Editing a minibinder against the transcriptional regulator TfdS

The starting design was a 65-residue minibinder that sat with its second helix along the HTH-type transcriptional regulator TfdS. Its first helix and nearby loops extended the interface at one end, and the loop after the second helix did so at the other. Nothing here was measured; every structure and every effect on binding was predicted.

Target sequence: MDTDLLRTFCQLADDKNFRVASQHLYITQSALTKKIQRLEEQLKVSLFERGRHGAELTPMGKVLLPEAKRVLKGFESFQRLATFVAEGTSGHLNIGFGISSFHEAPNYIAKFKQDCPDVHVTLNDYPSHQLVEELQLGNLQLGFDRLSVDPPLKAIPLYSDRLAIAIHNEEMLNFDDLWASLSHYNYLGLSRDKNPTLNKHITNYLWEAKQRPAVFEEANDIVTALALVSARLGYTIIPASVARISQPHIRFIPLTGKHSVWEIGLLWNSEITDPVREAFIKKVVSK

Starting binder sequence: SNEFNKDYRDDVDELTTEDLEDLIKWFRDVVRHYDEEGISFYTPEEIESSRELLRRMEEELRRRQ

Predicted starting complex, target first:
Amino acid sequence: MDTDLLRTFCQLADDKNFRVASQHLYITQSALTKKIQRLEEQLKVSLFERGRHGAELTPMGKVLLPEAKRVLKGFESFQRLATFVAEGTSGHLNIGFGISSFHEAPNYIAKFKQDCPDVHVTLNDYPSHQLVEELQLGNLQLGFDRLSVDPPLKAIPLYSDRLAIAIHNEEMLNFDDLWASLSHYNYLGLSRDKNPTLNKHITNYLWEAKQRPAVFEEANDIVTALALVSARLGYTIIPASVARISQPHIRFIPLTGKHSVWEIGLLWNSEITDPVREAFIKKVVSK
Amino acid sequence: SNEFNKDYRDDVDELTTEDLEDLIKWFRDVVRHYDEEGISFYTPEEIESSRELLRRMEEELRRRQ
């Protein structure tokens, strides 16, 4: 049994479709079927049910899948360690970040690359819920995100962010009663489906502030929300850190009160050993 | 600049004491992080504006005490 068979198992389980999984693996459907059959023969268990709706896990397949994923992640960690041992400061880091880290994450990476120029860094943005999931799965070695308290993730704090009103700078506001002023403008919400963690945070803030603005329109992302604000279609609630990537003529008003502030940190999966990741953490900590 | 700090300079005296204290903590943390790390979502010019705004907020808080 080799990791290619386990990789094939995990891919088909995730895709639930032979055609889709074979495309992701760059093999034929017949090759995929044979790899699954070979794995099932070696394990002496059936992993997938035969059916009209594609590939469904058997009860034994469901039991084995989490462990198969753990073995693959362990093998990948060994390969990264071997590369680090052989090359010293070479390797790869897959790093996630979010909107509250749009400037900070690249700058921390630039500081690290001064010391370790041969480490390849892949940096992608994620909504917080997806970033946390990718860390848990081991697809990311590091993340810049809200501090997490849930094992197996560990974090170190770096800085804080705060909610702000984003509104066109020509709109008239009375700061003695900001929310009464805002009631004259449309509230532009962020999609719950695309931004569940940020949406929940904003909802909790509004609940505590005893504010219930009706959502006029939903934007799928921050850039779209800012474009609507710039067109004077209303205001939105977003992290203050977004001001750096904003469009002209948008005013940002920091919100105060309970749930208005949160910490941003550097996050990683403590169940995974990764020497290149540890070098990054050490650089961030040592200042 | 996106006029982020300008709006608070003009209404410092209109903020509640609780809001002043909250924003003072925020701007202190923003300035501290920049001074310690050289990293901020604010530009260097906006950091300098934030120091001035912070000074004005602290002065107003003292006036109320």
């Amino acid at each position: 049994m080799d990791t290619d068979l386990l990789r094939t198992f995990c891919q088909l389980a995730d895709d639930k479709n032979f055609r889709v999984a074979s495309q992701h693996l760059y093999i034929t459907q017949s090759a995929l079927t044979k790899k699954i059959q070979r794995l099932e023969e070696q394990l002496k268990v059936s992993l997938f049910e035969r059916g009209r709706h594609g590939a469904e896990l058997t009860p034994m397949g469901k039991v084995l899948l989490p462990e198969a994923k753990r073995v693959l992640k362990g093998f990948e960690s060994f390969q990264r360690l071997a590369t680090f041992v052989a090359e010293g400061t070479s390797g790869h880091l897959n790093i996630g970040f979010g909107i509250s880290s749009f400037h900070e994450a690249p700058n921390y990476i630039a500081k690290f690359k001064q010391d370790c120029p041969d480490v390849h860094v892949t940096l992608n943005d994620y909504p917080s819920h997806q970033l946390v999931e990718e860390l848990q799965l081991g697809n990311l070695q590091l993340g810049f995100d809200r501090l997490s308290v849930d094992p197996p993730l560990k974090a170190i704090p770096l800085y804080s962010d705060r909610l702000a009103i984003a509104i066109h700078n020509e709109e008239m506001l009375n700061f003695d009663d900001l929310w009464a002023s805002l009631s004259h403008y449309n509230y532009l919400g962020l999609s719950r489906d695309k931004n569940p963690t940020l949406n929940k945070h904003i909802t909790n803030y509004l609940w505590e502030a005893k504010q219930r603005p009706a959502v006029f329109e939903e934007a799928n992302d921050i850039v779209t929300a800012l474009a609507l604000v710039s067109a004077r279609l209303g205001y939105t609630i977003i992290p203050a850190s977004v001001a750096r990537i904003s469009q002209p003529h948008i005013r940002f008003i920091p919100l105060t009160g309970k749930h208005s502030v949160w910490e941003i940190g550097l996050l990683w999966n403590s169940e995974i050993t990764d020497p290149v990741r540890e070098a990054f953490i050490k650089k961030v900590v040592s200042k | 600049s996106n006029e982020f700090n300008k709006d608070y300079r003009d209404d410092v005296d209109e903020l509640t004491t609780e809001d002043l204290e909250d924003l003072i903590k925020w701007f202190r943390d923003v300035v501290r992080h920049y001074d310690e790390e050289g990293i901020s979502f604010y530009t260097p010019e906006e950091i300098e504006s934030s120091r001035e705004l912070l000074r004005r907020m602290e002065e107003e808080l003292r006036r109320r005490q």

At the centre, binder Trp26 lay against a target strand at Ser160, Asp161 and Arg162, while binder Asp22 paired with that arginine. Binder Tyr8 rested on target Ile253 and Pro254, and binder Phe41 on target His103, Ala240 and Ser241. Each step edited the best binder so far, the parent, and was compared with it. Edits were carried forward only where stated.

1. The first step put tyrosine in place of Asn2, which hydrogen-bonded to the backbone of target Ala243, and threonine in place of Ser40, which grazed target His103, Glu104 and Arg244. These loop edits were predicted to be detrimental to binding. The variant could not be placed reliably, so no contacts explained the loss.

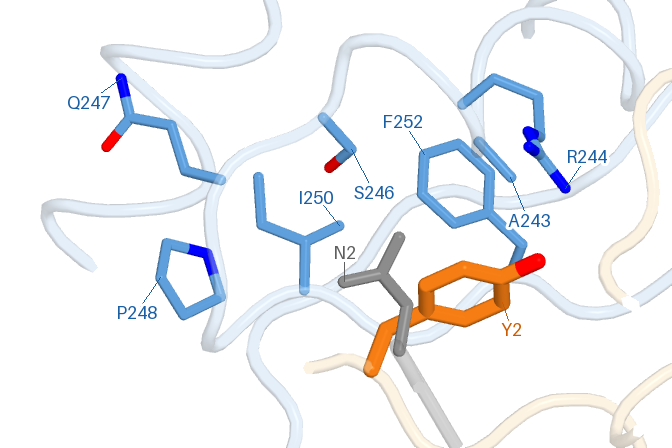
Tyrosine in place of Asn2 near target Ala243 and Arg244, with the old side chain gray, the new one orange and target residues blue. Dashes in these pictures mark polar contacts in a single prediction; the text goes by what most predictions agree on, which may be fewer bonds.

2. Next came tyrosine in place of Phe4, a loop residue against target Ala240, Phe252 and Pro254, and asparagine in place of Asp22, the second helix's partner for target Arg162. Modelled binding deteriorated, and the pose was uncertain. Neutralizing the aspartate or adding a hydroxyl in a nonpolar patch could each have contributed.

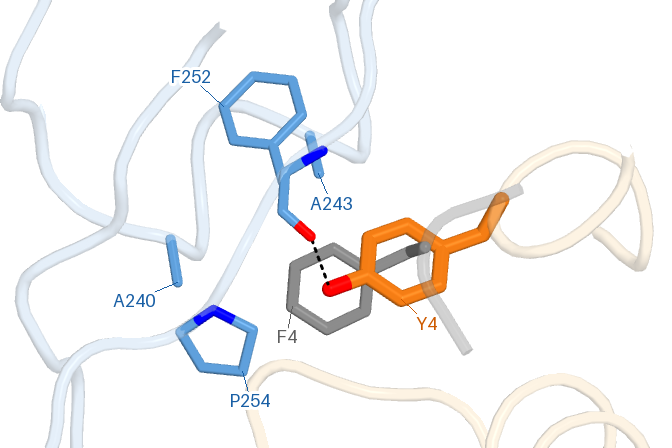
Tyrosine in place of Phe4, beside target Ala240, Phe252 and Pro254.

3. Glutamine in place of Leu23, which leaned from the second helix onto target Thr256, accompanied threonine in place of Ser40 in the loop. The binder was expected to bind worse. No dependable pose emerged; lost hydrophobic packing was plausible, but the threonine had now appeared in two poorer variants.

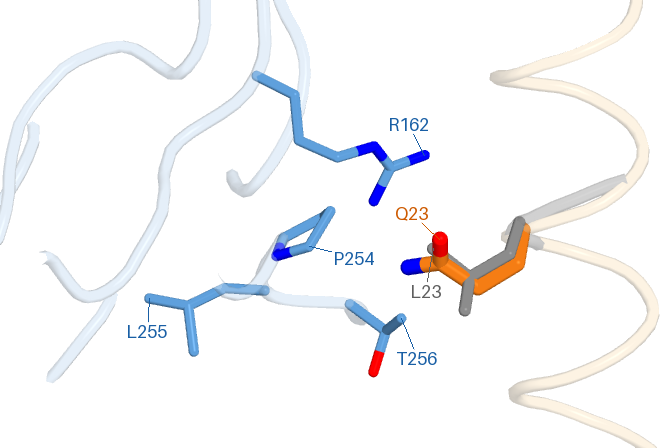
Glutamine in place of Leu23, overlaid on the parent's pose near target Arg162 and Thr256.

4. This step put leucine in place of Asp7, which formed a salt bridge from the first helix to target Arg251, and alanine in place of Ile39, a loop residue against target Glu104, Asn107, Tyr108 and Lys111. The computed verdict was impairment. The pose was unresolved, and either the missing charge or the smaller side chain might have mattered.

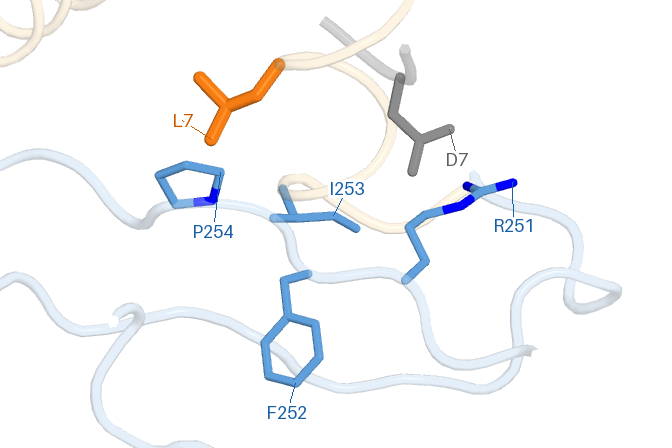
Leucine in place of Asp7, overlaid on the parent's pose near target Arg251 and Ile253.

5. Then came phenylalanine in place of Tyr42, a loop residue that brushed target Arg244, and glutamine in place of Glu46, a third-helix residue without a steady contact. Predicted binding improved greatly, and this variant became the parent. The backbone of Phe42 hydrogen-bonded to target Arg244, and Gln46 bonded to the backbone of target Ala243. Binder Trp26, Phe27 and His33 gained contacts too. Shedding a hydroxyl and a charge may have let the binder settle closer, though neither edit was tested alone.

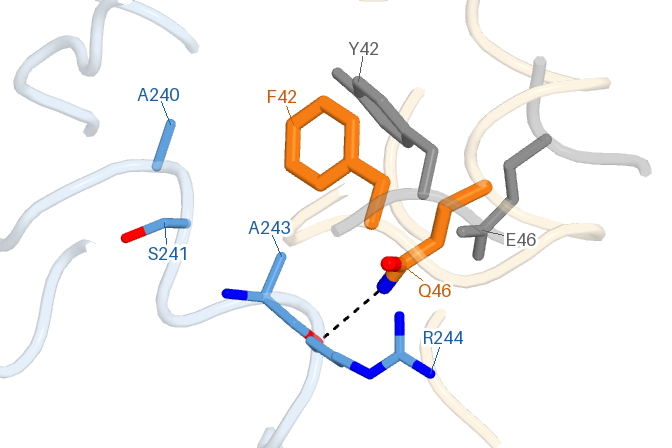
Phenylalanine in place of Tyr42 and glutamine in place of Glu46, beside target Ala243 and Arg244.

6. Valine in place of Phe4, now against target Ala243 and Phe252, was paired with asparagine in place of Glu37, which formed salt bridges from the second helix to target Lys111 and Lys287. Modelled engagement remained steady. Val4 still touched target Phe252, while Asn37 met target Tyr108 and kept its backbone bond to target Lys111, suggesting that those salt bridges were dispensable.

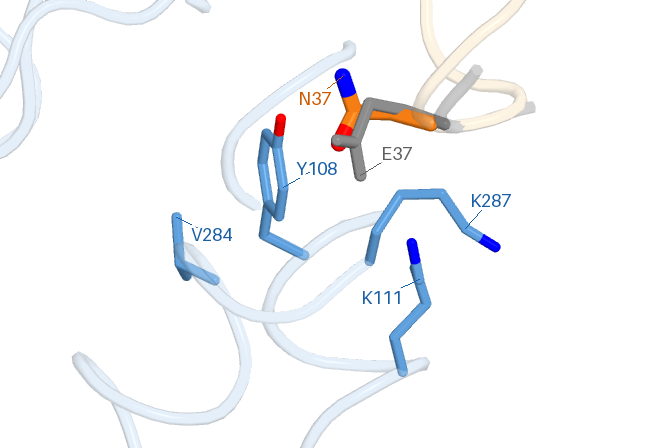
Asparagine in place of Glu37, near target Tyr108, Lys111 and Lys287.

7. Threonine in place of Asp22 and histidine in place of Glu37 changed the partners of target Arg162 and of target Lys111 and Lys287, respectively. The pair was predicted to harm binding. Thr22 rested on target Thr256, and His37 made only glancing contacts. Since position 37 had just tolerated losing its charge, the broken arginine bridge was the likelier cause.

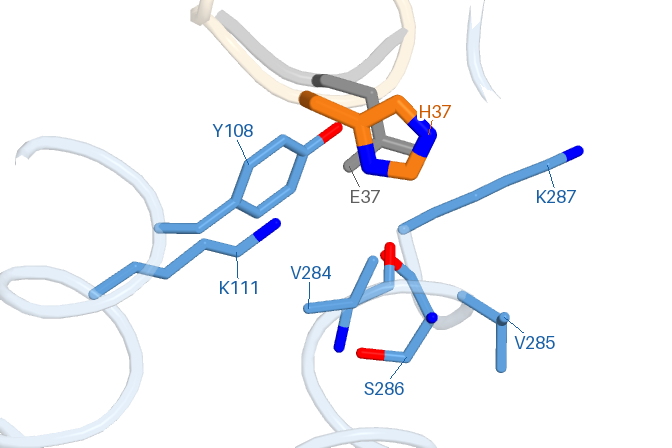
Histidine in place of Glu37, near target Tyr108, Lys111 and Val284.

8. Here the loop received arginine in place of Phe41, which lay against target Tyr159 and Ser241 and bonded through its backbone to target Glu104, and isoleucine in place of Thr43, which touched target Arg244. Computed binding deteriorated sharply, with no trustworthy pose. Trading an aromatic ring for a positive charge may have disrupted the packing, although the isoleucine could have shared the blame.

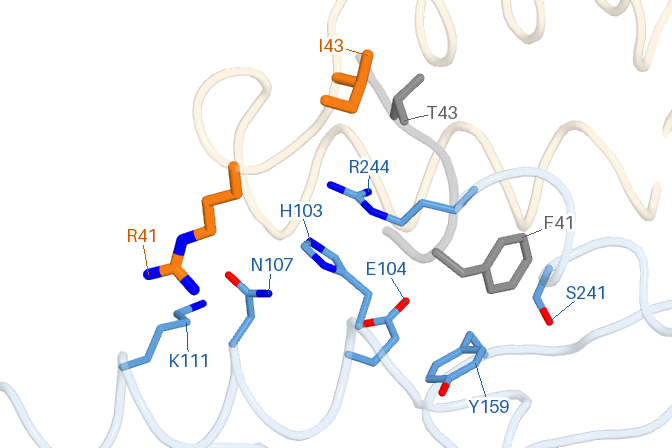
Arginine in place of Phe41 and isoleucine in place of Thr43, overlaid on the parent's pose near target Glu104, Tyr159 and Arg244.

9. A single edit put lysine in place of Glu14, a loop residue close to the likewise negative target Asp176. The binder was expected to bind better, and the edit was kept. Lys14 only skimmed that aspartate, so relief of repulsion was a better explanation than a new salt bridge. Binder Tyr8 also gained contact with target Phe175.

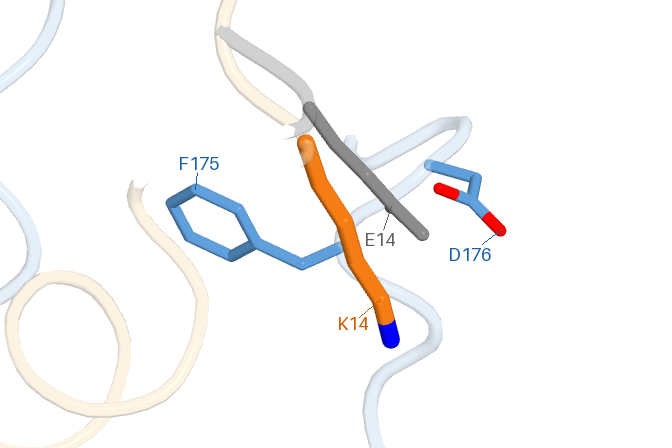
Lysine in place of Glu14, beside target Phe175 and Asp176.

10. Phenylalanine in place of His33 changed a second-helix residue that hydrogen-bonded to the backbone of target Leu158 and lay against target Tyr159. The predicted verdict was no change. The new ring packed against both residues, perhaps making up for the lost hydrogen bond.

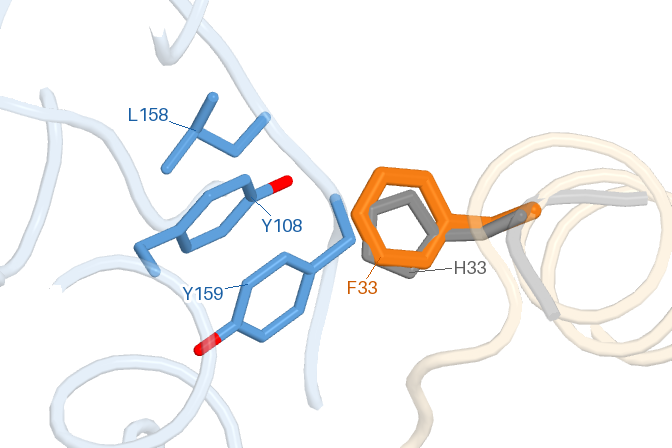
Phenylalanine in place of His33, beside target Leu158 and Tyr159.

11. Serine in place of Ile39 revisited the loop contact with target Glu104, Asn107, Tyr108 and Lys111. Modelled binding persisted about unchanged. Ser39 still touched target Asn107 and hydrogen-bonded to target Glu104, as did the backbone of binder Ser40. Polar bonds apparently stood in for hydrophobic bulk, an option the earlier alanine side chain lacked.

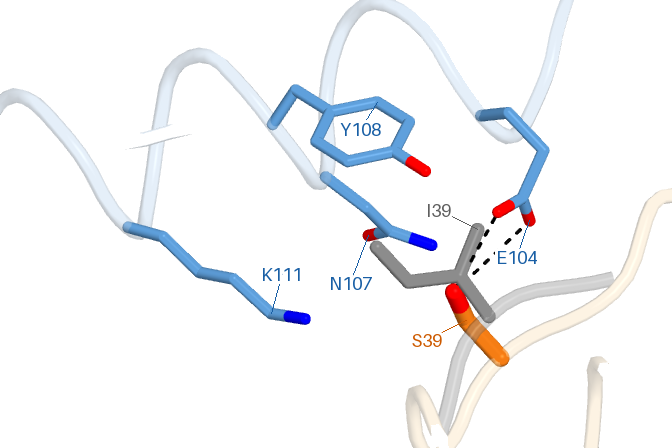
Serine in place of Ile39, among target Glu104, Asn107, Tyr108 and Lys111.

12. Histidine in place of Leu15 altered a loop residue with no lasting target contact. Predicted engagement held steady. His15 reached target Phe175, but binder Tyr8 lost its contact with that ring, so one interaction may simply have replaced another.

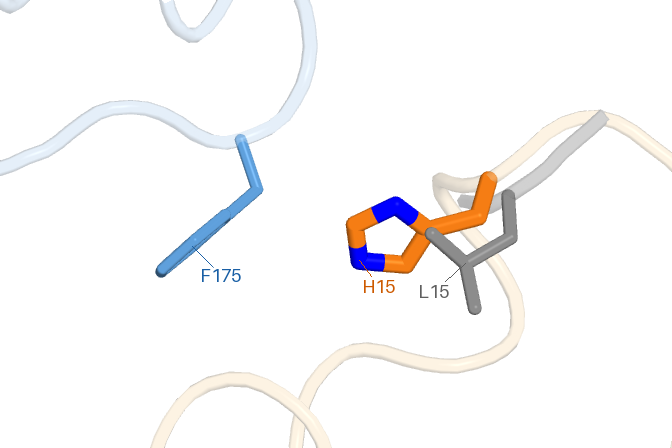
Histidine in place of Leu15, beside target Phe175.

13. Next was histidine in place of Asp22, which held target Arg162 by a salt bridge and a backbone hydrogen bond, and also bonded to the backbone of target Gly257. The edit was computed to be detrimental to binding. His22 scarcely reached the arginine. This isolated edit supported the inference that the site favored a small, negatively charged side chain.

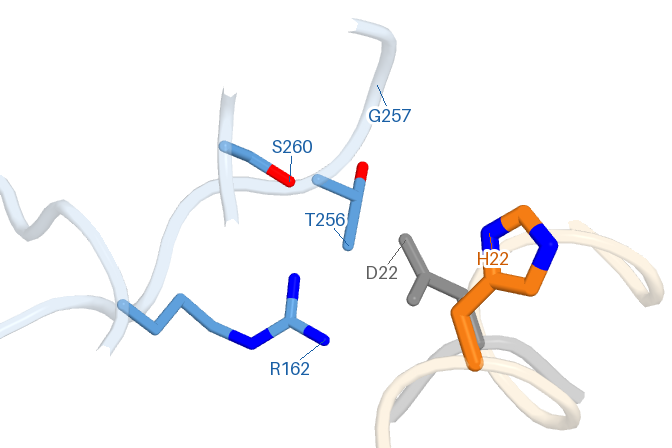
Histidine in place of Asp22, near target Arg162 and Gly257.

14. Leucine in place of Trp26 changed the central helix residue that hydrogen-bonded to target Ser160 and covered target Asp161, Arg162 and Ala240. Predicted binding deteriorated severely, and no pose was convincing. Leucine has neither the broad ring nor the hydrogen-bond donor of tryptophan, which probably accounted for the loss.

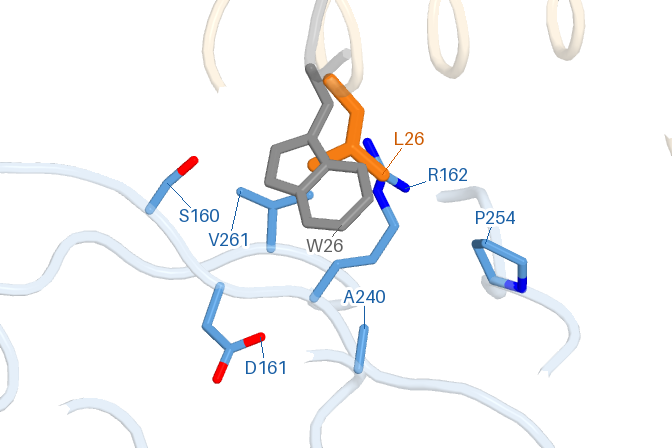
Leucine in place of Trp26, overlaid on the parent's pose near target Ser160, Asp161 and Arg162.

15. This step put alanine in place of Asp11, a loop residue that grazed target Phe175, and aspartate in place of Glu36, which brushed target Lys287 from the second helix. The binder was expected to bind better, and both edits were kept. Ala11 and Lys14 now packed against target Phe175, and binder Asp7 against target Ile253, while Asp36 stayed peripheral. A methyl group plausibly suited the aromatic ring better than a carboxylate had, but the edits were not separated.

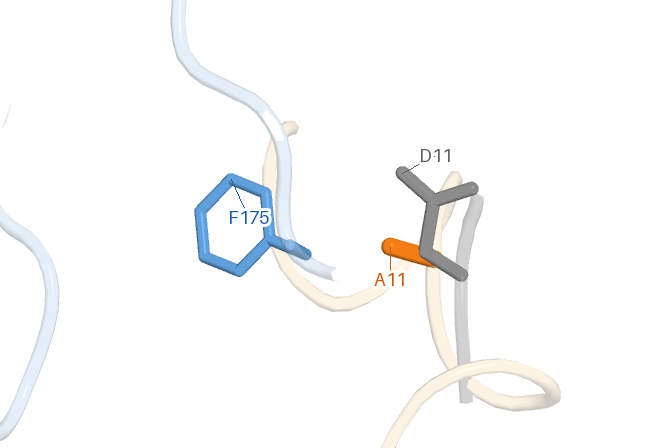
Alanine in place of Asp11, beside target Phe175.

16. Glycine in place of Glu3, a loop residue in light contact with target Asn169, came with aspartate in place of His33, which engaged target Glu104, Leu158 and Tyr159. The modelled verdict was severe impairment. Gly3 only grazed target Arg251, and Asp33, without the histidine's hydrogen bonds, hardly met target Tyr159. Unlike the tolerated phenylalanine, aspartate offered no ring and might have repelled target Glu104, though a more flexible chain end could also have contributed.

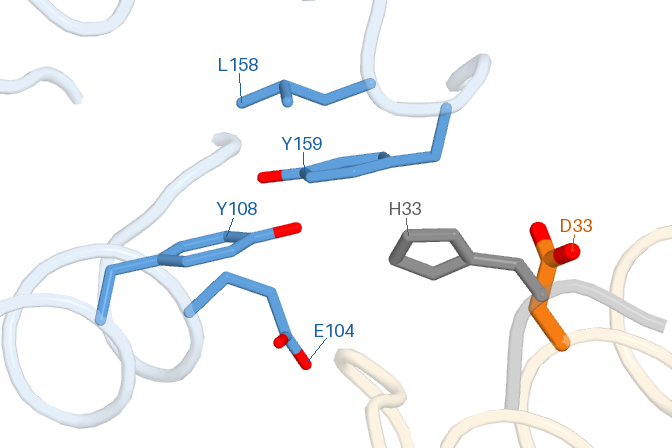
Aspartate in place of His33, near target Glu104, Leu158 and Tyr159.

17. Tyrosine in place of Trp26, which bonded to target Ser160 and covered target Asp161, Arg162, Ala240 and Pro254, was combined with the same aspartate in place of His33. Predicted engagement faded sharply, and the binder's position was uncertain. The aspartate had already appeared in a large loss, so the tyrosine's own effect remained unknown.

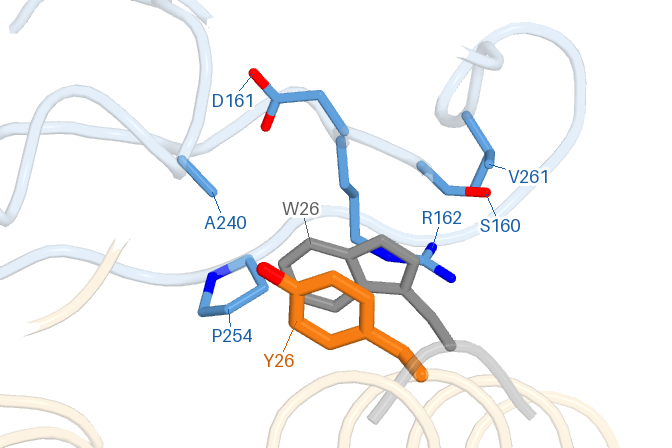
Tyrosine in place of Trp26, near target Ser160, Asp161 and Arg162.

The best design overall came from step 15 and was predicted to bind far better than the start. It carried alanine in place of Asp11, lysine in place of Glu14, aspartate in place of Glu36, phenylalanine in place of Tyr42 and glutamine in place of Glu46.

Final binder sequence: SNEFNKDYRDAVDKLTTEDLEDLIKWFRDVVRHYDDEGISFFTPEQIESSRELLRRMEEELRRRQ

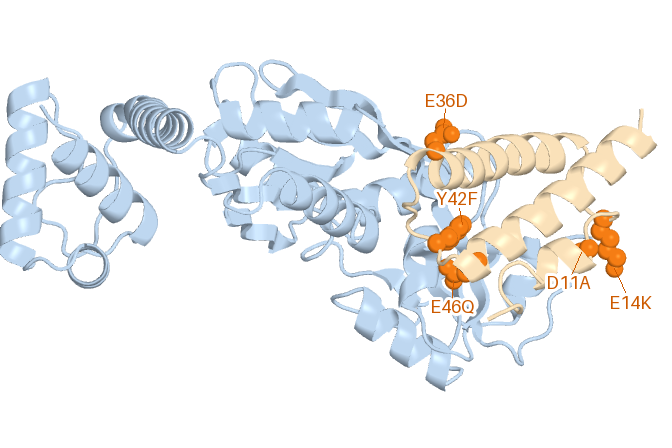
The final complex, with the target pale blue, the binder pale orange and side chains that differ from the start as orange spheres.

So what did this target want? Along the binder's second helix, the predictions favored tryptophan at 26 over the target strand, aspartate at 22 facing target Arg162, and a ring at 33, either histidine or phenylalanine. Beyond that helix, they favored Phe42 together with Gln46 and, less certainly, keeping Phe41 and Thr43. Near target Phe175 and Asp176, they favored a less acidic binder loop, with lysine at 14 and probably alanine at 11. Binder position 39 accepted either isoleucine's packing or serine's hydrogen bonding, and positions 4 and 37 tolerated valine and asparagine together. The predictions argued against shrinking binder Trp26 to leucine, removing the charge from binder Asp22 and, on the evidence of paired edits, putting charged side chains in place of the rings at 33 and 41.